The target is an Rrf2 family transcriptional regulator from Chloroflexota.

Target sequence: MLMEITRQADYAVRAMVHLGSVPPDTRVSSAAISRAQRVPLPFLTKVIAQLVHAGLVTTSRGMGGGVALTRSPEEISLLDILEAVEGPITLNRCLMRGITCELQNTCAVHDVWAEIQKHIVEELKQVSLAYLVEAQAAKSAGKPFQLPAALMRM

Starting minibinder sequence: MLSKEELLEMIDFNGRQARRYAEAGKIDEALAFVYVLGQFLAEIRGLEEDSPEFRELVAAFREVEERRDAESLRRFFEALDRYRARYERS

Folding the sequences together gives this model.
């Protein structure tokens, strides 16, 4: 089994970073995001629908075109974005909601998976959309950028 | 900008997704696709002549926004089908 970020997750992060890069309350059309982030438009509309359902973005009231963040980029984490399109992060079936393993109470590997998963979730939670927006801007301008302080503590 | 043909394709795609979720009883997911579909309705409005079918579709969209329930979704899909039927004659 390959631990790999899905195409949906990748495109969701791209869409969110784009939305975080525009002035507050700016409406951005799905077509404009598709062009800027090189995401196929039909796939992007599925991703945007997931982000709307999760409460991370909103469409304009009425039929007005455009998508906007529901709150400031500082209030949105990479974890929020990933879980909007992937559901809860889980490393192994025995950690999935509603799954019971007969060996759970005696299996040390279960506990190892649970601890690793906890760390992954916590690290993703510490990465804000605001950081990603700033890091992308710095990189695009040819400026140095640093990983988030939380990741550097590892 | 998207062409009229591309806009119709996006309306069809998101309409199929919304209908699939609504038929599965997943109302909140269906609503999200209808909201996204609304962006393309706004864009296509400027590219075609007004019609009774389009006006009915817009009214049905607004009803979905207000009621957010299976019945308003069903009426929206019926209005969408009538609107799209105009293009099947060509």
């Amino acid at each position: 089994m390959l631990m790999e970020i899905t195409r949906q997750a990748d495109y969701a992060v791209r869409a969110m970073v784009h939305l975080g890069s525009v002035p507050p309350d700016t409406r951005v059309s799905s077509a404009a995001i598709s062009r800027a982030q090189r995401v196929p438009l039909p796939f992007l509309t599925k991703v945007i629908a997931q982000l709307v359902h999760a409460g991370l973005v909103t469409t304009s009231r009425g039929m007005g075109g455009g998508v906007a963040l529901t709150r400031s980029p500082e209030e949105i984490s990479l974890l929020d974005i990933l879980e909007a399109v992937e559901g809860p992060i889980t490393l192994n079936r025995c950690l999935m909601r509603g799954i019971t393993c007969e060996l759970q109470n005696t299996c040390a590997v279960h506990d190892v998976w649970a601890e690793i998963q906890k760390h992954i979730v916590e690290e993703l939670k510490q990465v804000s959309l605001a950081y990603l927006v700033e890091a992308q801007a710095a990189k695009s301008a040819g400026k140095p950028f640093q990983l988030p302080a939380a990741l550097m503590r590892m | 900008m998207l062409s009229k043909e591309e806009l119709l394709e996006m309306i069809d795609f998101n309409g199929r997704q919304a209908r699939r979720y609504a038929e599965a009883g997943k109302i909140d997911e269906a609503l999200a696709f209808v909201y996204v579909l609304g962006q393309f309705l706004a864009e296509i409005r400027g590219l075609e002549e007004d019609s009774p079918e389009f006006r009915e579709l817009v009214a049905a969209f607004r009803e979905v926004e207000e009621r957010r329930d299976a019945e308003s979704l069903r009426r929206f899909f019926e209005a969408l089908d009538r609107y799209r039927a105009r293009y099947e004659r060509s």

All structures and changes in binding described here come from computation, not from measurement.

## Mutant 1

What happens with alanine in place of the binder's Tyr35, in helix 2?

Result: Predicted affinity falls sharply. Tyr35 only grazes the target's Val52 and Thr59, yet the mutant cannot be placed reliably. Such light contact does not explain so large a loss.

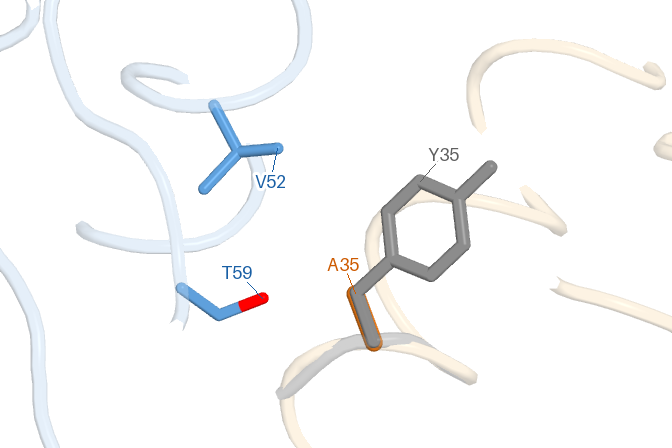
Alanine in place of Tyr35, overlaid on the earlier pose near target Val52 and Thr59, with the old side chain gray, the new one orange and target residues blue. In every panel, a dashed line is a polar contact in that particular model; some don't hold up in repeat predictions, and the text doesn't count them.

## Mutant 2

Can isoleucine stand in for the binder's Phe61, in helix 3?

Result: The mutant is a far poorer predicted binder. Phe61 rests on the target's Gly62 and Met63, and isoleucine leaves the binding mode uncertain. A flat ring probably covers this stretch better than a branched chain.

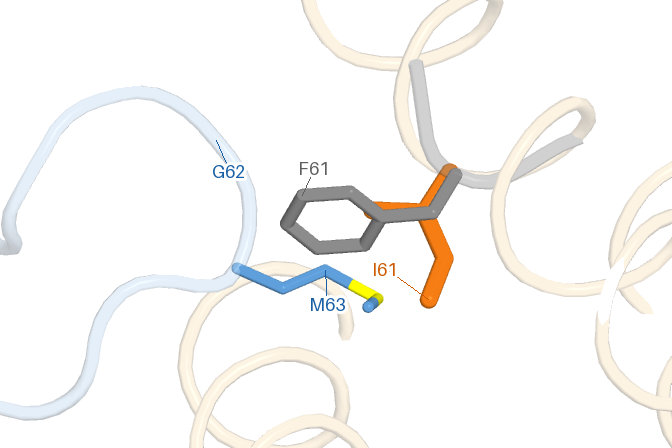
Isoleucine in place of Phe61, overlaid on the earlier pose beside target Gly62 and Met63.

## Mutant 3

What about arginine in place of the binder's Glu29, in helix 2?

Result: This is expected to hurt badly. Glu29 lies against the target's His53, and no dependable complex emerges with arginine. Histidine can carry a positive charge, so it may prefer an acidic neighbor.

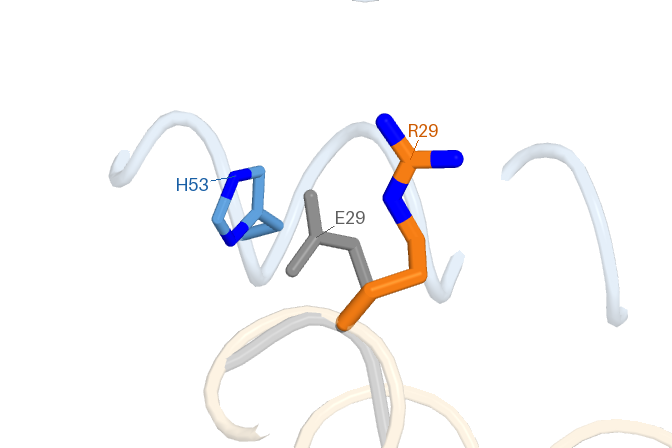
Arginine in place of Glu29, overlaid on the earlier pose beside target His53.

## Mutant 4

How does serine in place of the binder's neighboring Asp28 fare?

Result: Predicted affinity falls. Asp28 only brushes the target's His53, but with serine the placement becomes doubtful. Negative charge may be useful here even without close contact.

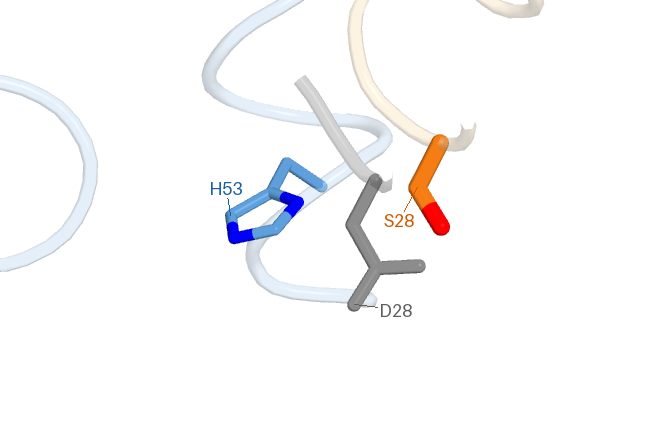
Serine in place of Asp28, near target His53.

## Mutant 5

What does leucine in place of the binder's Phe33, in helix 2, do?

Result: The mutant is expected to be a much weaker binder. Phe33 covers the target's Lys46 and Ala49, whereas leucine yields no trustworthy pose. The smaller side chain may fail to span both.

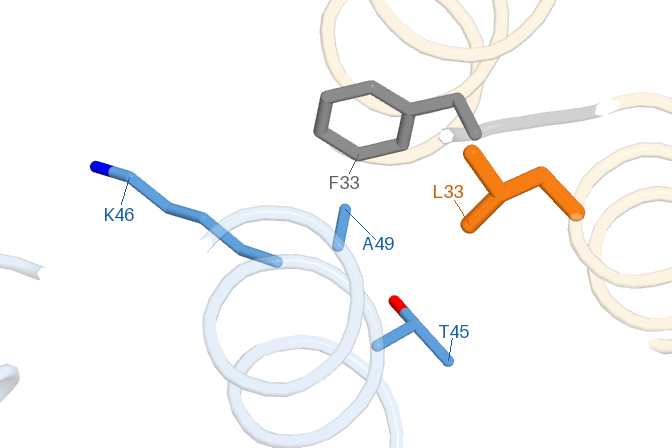
Leucine in place of Phe33, with target Thr45, Lys46 and Ala49.

## Mutant 6

What follows from glycine in place of the binder's Ala42, in helix 2?

Result: Predicted affinity rises, and this mutant becomes the running best. Alanine presses on the target's Met63 and Gly64, while glycine hardly reaches them. Removing the methyl group may relieve crowding.

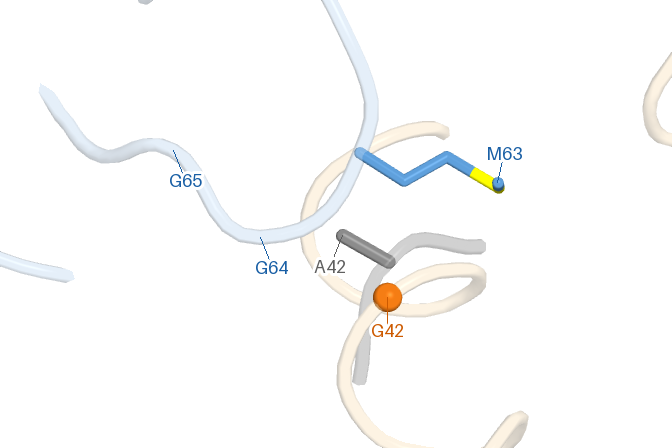
Glycine in place of Ala42, beside target Met63, Gly64 and Gly65.

## Mutant 7

How about glutamine in place of the binder's Met10, in helix 1?

Result: Predicted affinity drops steeply. Met10 nestles against the target's Leu41 and Pro42, and the glutamine mutant has no convincing placement. A polar amide presumably suits this greasy patch poorly.

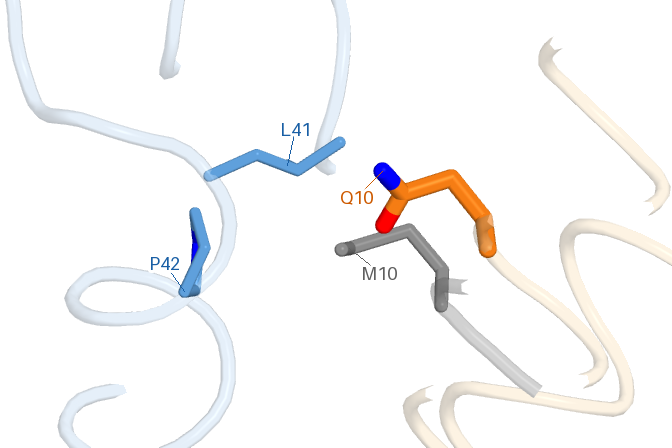
Glutamine in place of Met10, with target Leu41 and Pro42.

## Mutant 8

What is the effect of glutamate in place of the binder's Arg45, in helix 2?

Result: The substitution is expected to help, and it joins Gly42 in the running best. Either side chain only skims the target's Met63, though the binder's Ala32 now reaches target His53. These contacts explain little, but the nearby target Arg61 may favor the charge reversal.

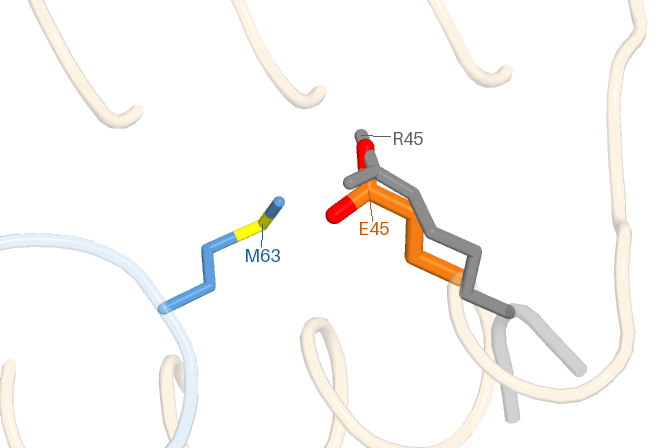
Glutamate in place of Arg45, near target Met63.

## Mutant 9

What if the binder has tryptophan in place of Gly42?

Result: It is a poorer predicted binder, so glycine stays. Where glycine makes only glancing contact, tryptophan leans on the target's Gly62 and Met63 and hydrogen-bonds to the Gly62 backbone. Added contacts need not pay, and this spot seems to prefer minimal bulk.

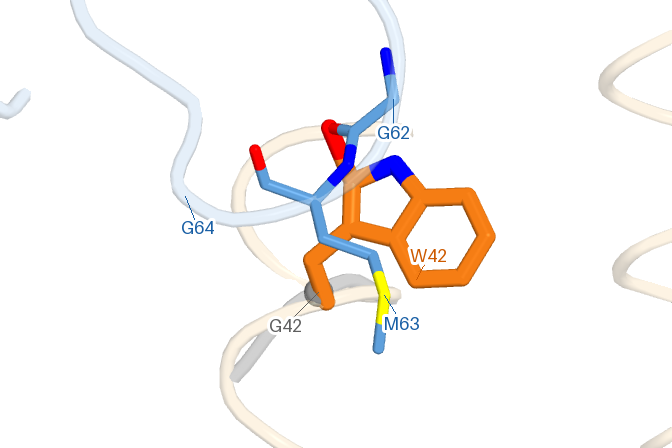
Tryptophan in place of Gly42, with target Gly62, Met63 and Gly64.

## Mutant 10

How does the binder fare with glutamine in place of Ala32, isoleucine in place of Phe33, asparagine in place of Gly38 and glutamate in place of Leu41, all in helix 2?

Result: Together they are expected to hurt. Gln32 keeps alanine's partners, but Ile33 loses the target's Lys46. Asn38 meets target Arg61, and its backbone hydrogen bond moves from target Gly64 to Gly62. Glu41 trades packing on target Met63 for a salt bridge with Arg61. The binder shifts, pulling its Val36 off target Thr45, and no single substitution can be blamed.

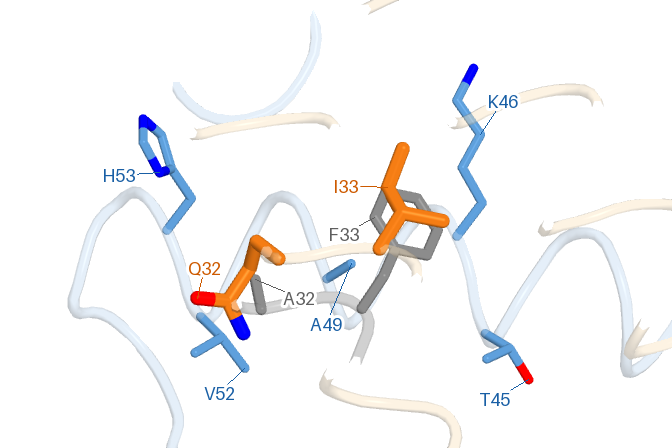
Glutamine in place of Ala32 and isoleucine in place of Phe33, with target Lys46, Ala49, Val52 and His53.

## Mutant 11

What comes of valine in place of the binder's Phe40, in helix 2?

Result: Predicted affinity plunges. Phe40 sits on the target's Thr45, and valine leaves the pose unresolved. It is probably too short to fill the ring's space.

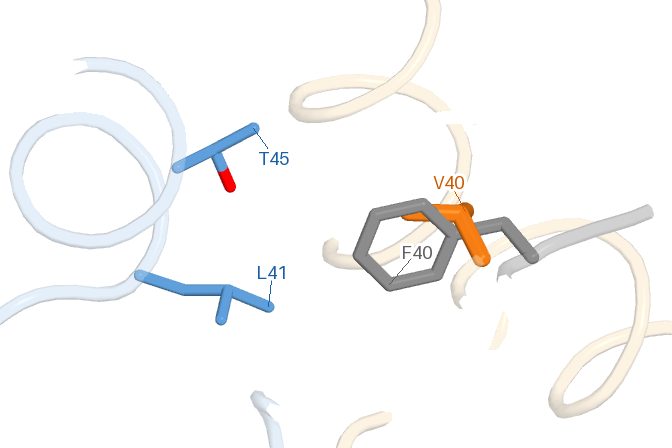
Valine in place of Phe40, with target Leu41 and Thr45.

## Mutant 12

And glutamate in place of the binder's Gln39, in helix 2?

Result: This mutant is expected to be a stronger binder and takes over as the running best. Like glutamine, glutamate touches the target's Gly66 and hydrogen-bonds to both the side chain and backbone of Ser30. It also reaches target Ser29. A charged carboxylate likely accepts those bonds more strongly than an amide.

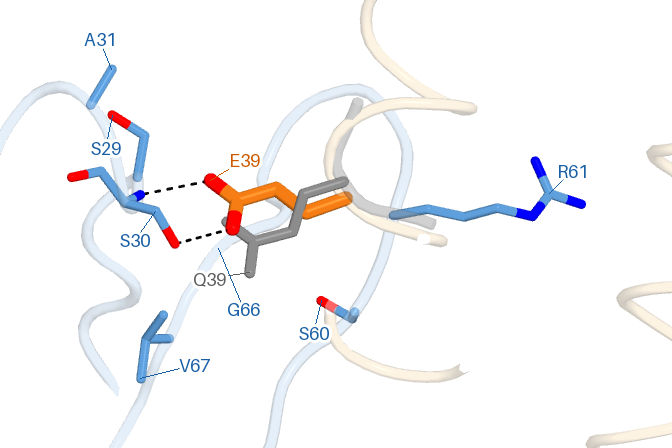
Glutamate in place of Gln39, with target Ser29, Ser30 and Gly66.

## Mutant 13

What happens to the binder with threonine in place of Met1, at its tip, plus alanine in place of Phe33, serine in place of Gly42 and aspartate in place of Glu45?

Result: It is a much poorer predicted binder. Thr1 gives up a faint touch on the target's Arg35, and Ala33 lets go of target Lys46 and Ala49. Ser42 meets target Met63, while Asp45 lacks the salt bridge that Glu45 makes to target Arg61 in the running best. The binder also moves, detaching its Leu2. Losing the ring and the bridge plausibly matters, though neither is isolated.

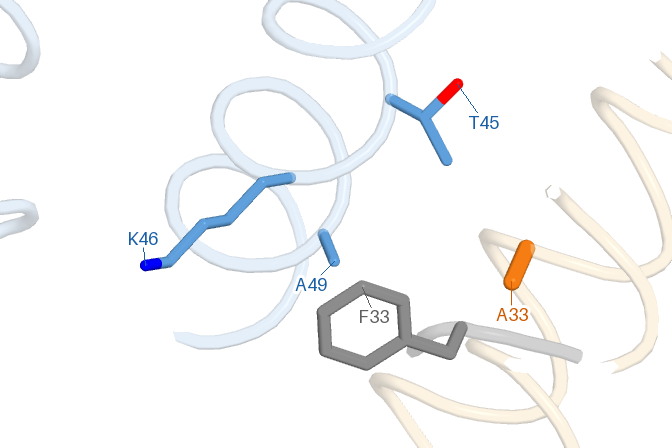
Alanine in place of Phe33, with target Thr45, Lys46 and Ala49.

## Mutant 14

What about methionine in place of the binder's Leu2, proline in place of Ala32, glutamate in place of Tyr35 and lysine in place of Glu39?

Result: Predicted affinity falls a long way, and no credible pose remains. In the running best, Leu2 touches the target's Ala31 and Leu41, Ala32 faces Ala49, Val52 and His53, the Tyr35 backbone bonds to Thr59, and Glu39 holds Ser30. Proline can distort a helix and lysine cannot accept hydrogen bonds as glutamate does, but the cause cannot be singled out.

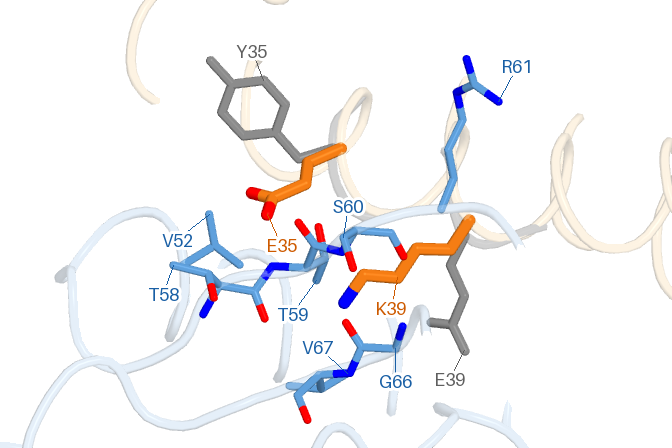
Lysine in place of Glu39 and glutamate in place of Tyr35, overlaid on the earlier pose near target Thr59, Arg61 and Gly66.

## Mutant 15

Does arginine work in place of the binder's Phe40?

Result: The substitution is expected to hurt greatly. The ring's seat on the target's Thr45 gives way to an uncertain pose. Arginine has length, but its charge probably fits badly in a spot suited to a nonpolar ring.

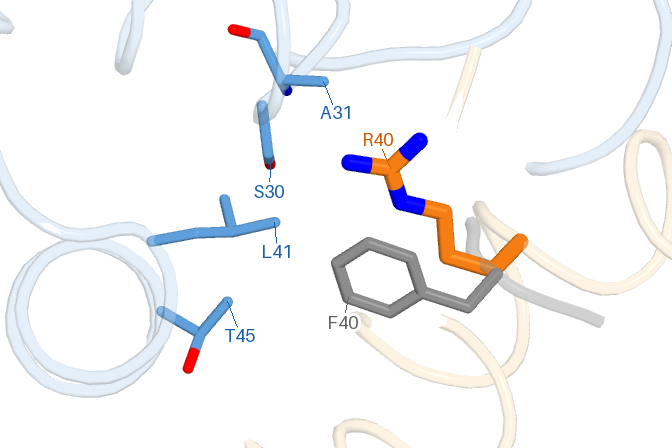
Arginine in place of Phe40, overlaid on the earlier pose near target Leu41 and Thr45.

## Mutant 16

How does leucine do in place of the same Phe40?

Result: The mutant is expected to be a far weaker binder. It too lacks a reliable pose against the target's Thr45. Taken with valine and arginine, this suggests that the ring's size and shape matter beyond mere hydrophobicity.

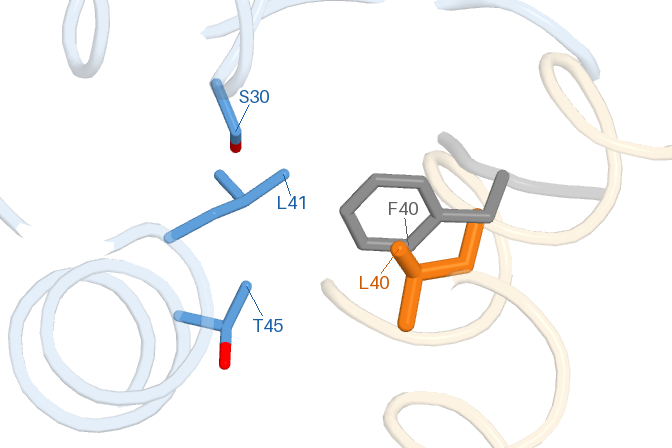
Leucine in place of Phe40, with target Ser30, Leu41 and Thr45.

## Mutant 17

What does methionine in place of the binder's Val36, in helix 2, bring?

Result: Predicted affinity declines. Both side chains contact the target's Thr45, Ile48 and Ala49. Despite some gains elsewhere, the binder loses its Tyr35 hydrogen bond to target Thr59 and its Glu45 salt bridge to target Arg61. The longer chain may nudge the helix out of position.

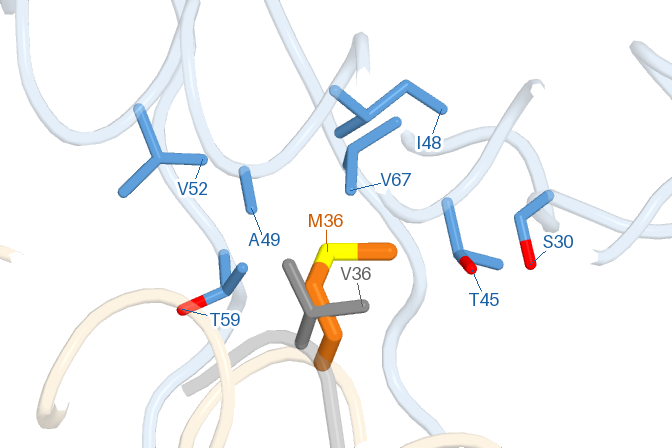
Methionine in place of Val36, with target Thr45, Ile48 and Ala49.

## Mutant 18

What happens with leucine in place of the binder's Asn14 in helix 1, methionine in place of Tyr35 in helix 2, and tyrosine in place of Phe61 and aspartate in place of Arg62 in helix 3?

Result: The mutant is a better predicted binder, and all four substitutions enter the running best. Leu14 swaps a hydrogen bond to the target's Thr45 for packing, and the binder's Met10 now touches Thr45 too. Met35 keeps the backbone bond to target Thr59, and Tyr61 keeps a ring against target Arg61. Asp62 turns a like-charge encounter with that arginine into a salt bridge. This is an appealing explanation, but the credit belongs to the group.

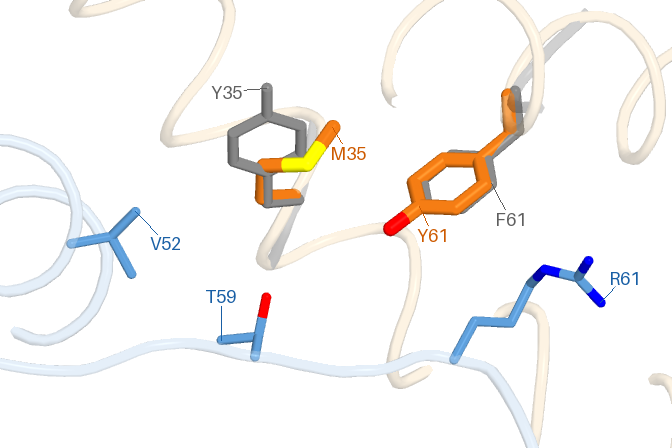
Methionine in place of Tyr35 and tyrosine in place of Phe61, with target Val52, Thr59 and Arg61.

## The overall best

Mutant 18 is the best design, with a confidently modelled interface and far higher predicted affinity than the start. It carries Leu14, Met35, Glu39, Gly42, Glu45, Tyr61 and Asp62.

Final sequence: MLSKEELLEMIDFLGRQARRYAEAGKIDEALAFVMVLGEFLGEIEGLEEDSPEFRELVAAYDEVEERRDAESLRRFFEALDRYRARYERS

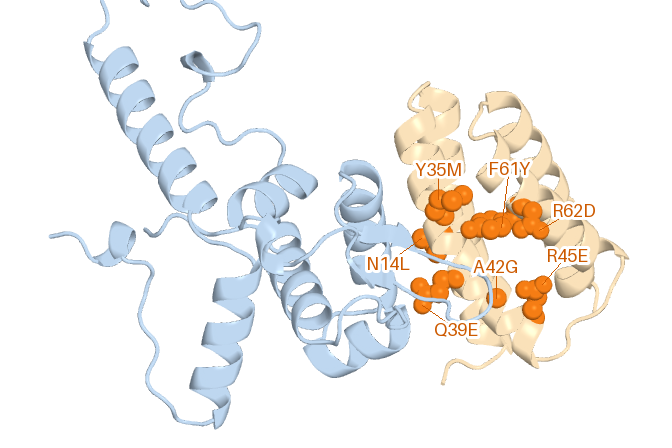
The final complex, with the target pale blue, the binder pale orange and side chains that differ from the start as orange spheres.

## What this target wants

The predictions favor nonpolar cover over the target's helical surface from Leu41 to Val52. The binder supplies it with methionine at 10, phenylalanine at 33 and 40, and compact valine at 36, supported by Leu2, Phe13, Leu14 and Ala32.

Around that core, they favor acidic binder residues: Glu39 bonding to target Ser30, Asp28 and Glu29 near target His53, and Glu45 and Asp62 pairing with target Arg61. They also favor an aromatic ring at binder position 61, glycine at 42 and a sizeable side chain at 35. Support for Leu14, Met35, Tyr61 and Asp62 comes only from their joint test.

The predictions argue against replacing the binder's rings at 33, 40 or 61 with aliphatic side chains, making position 10 polar, adding bulk at 36 or 42, and placing positive charge near the target's His53 or Arg61.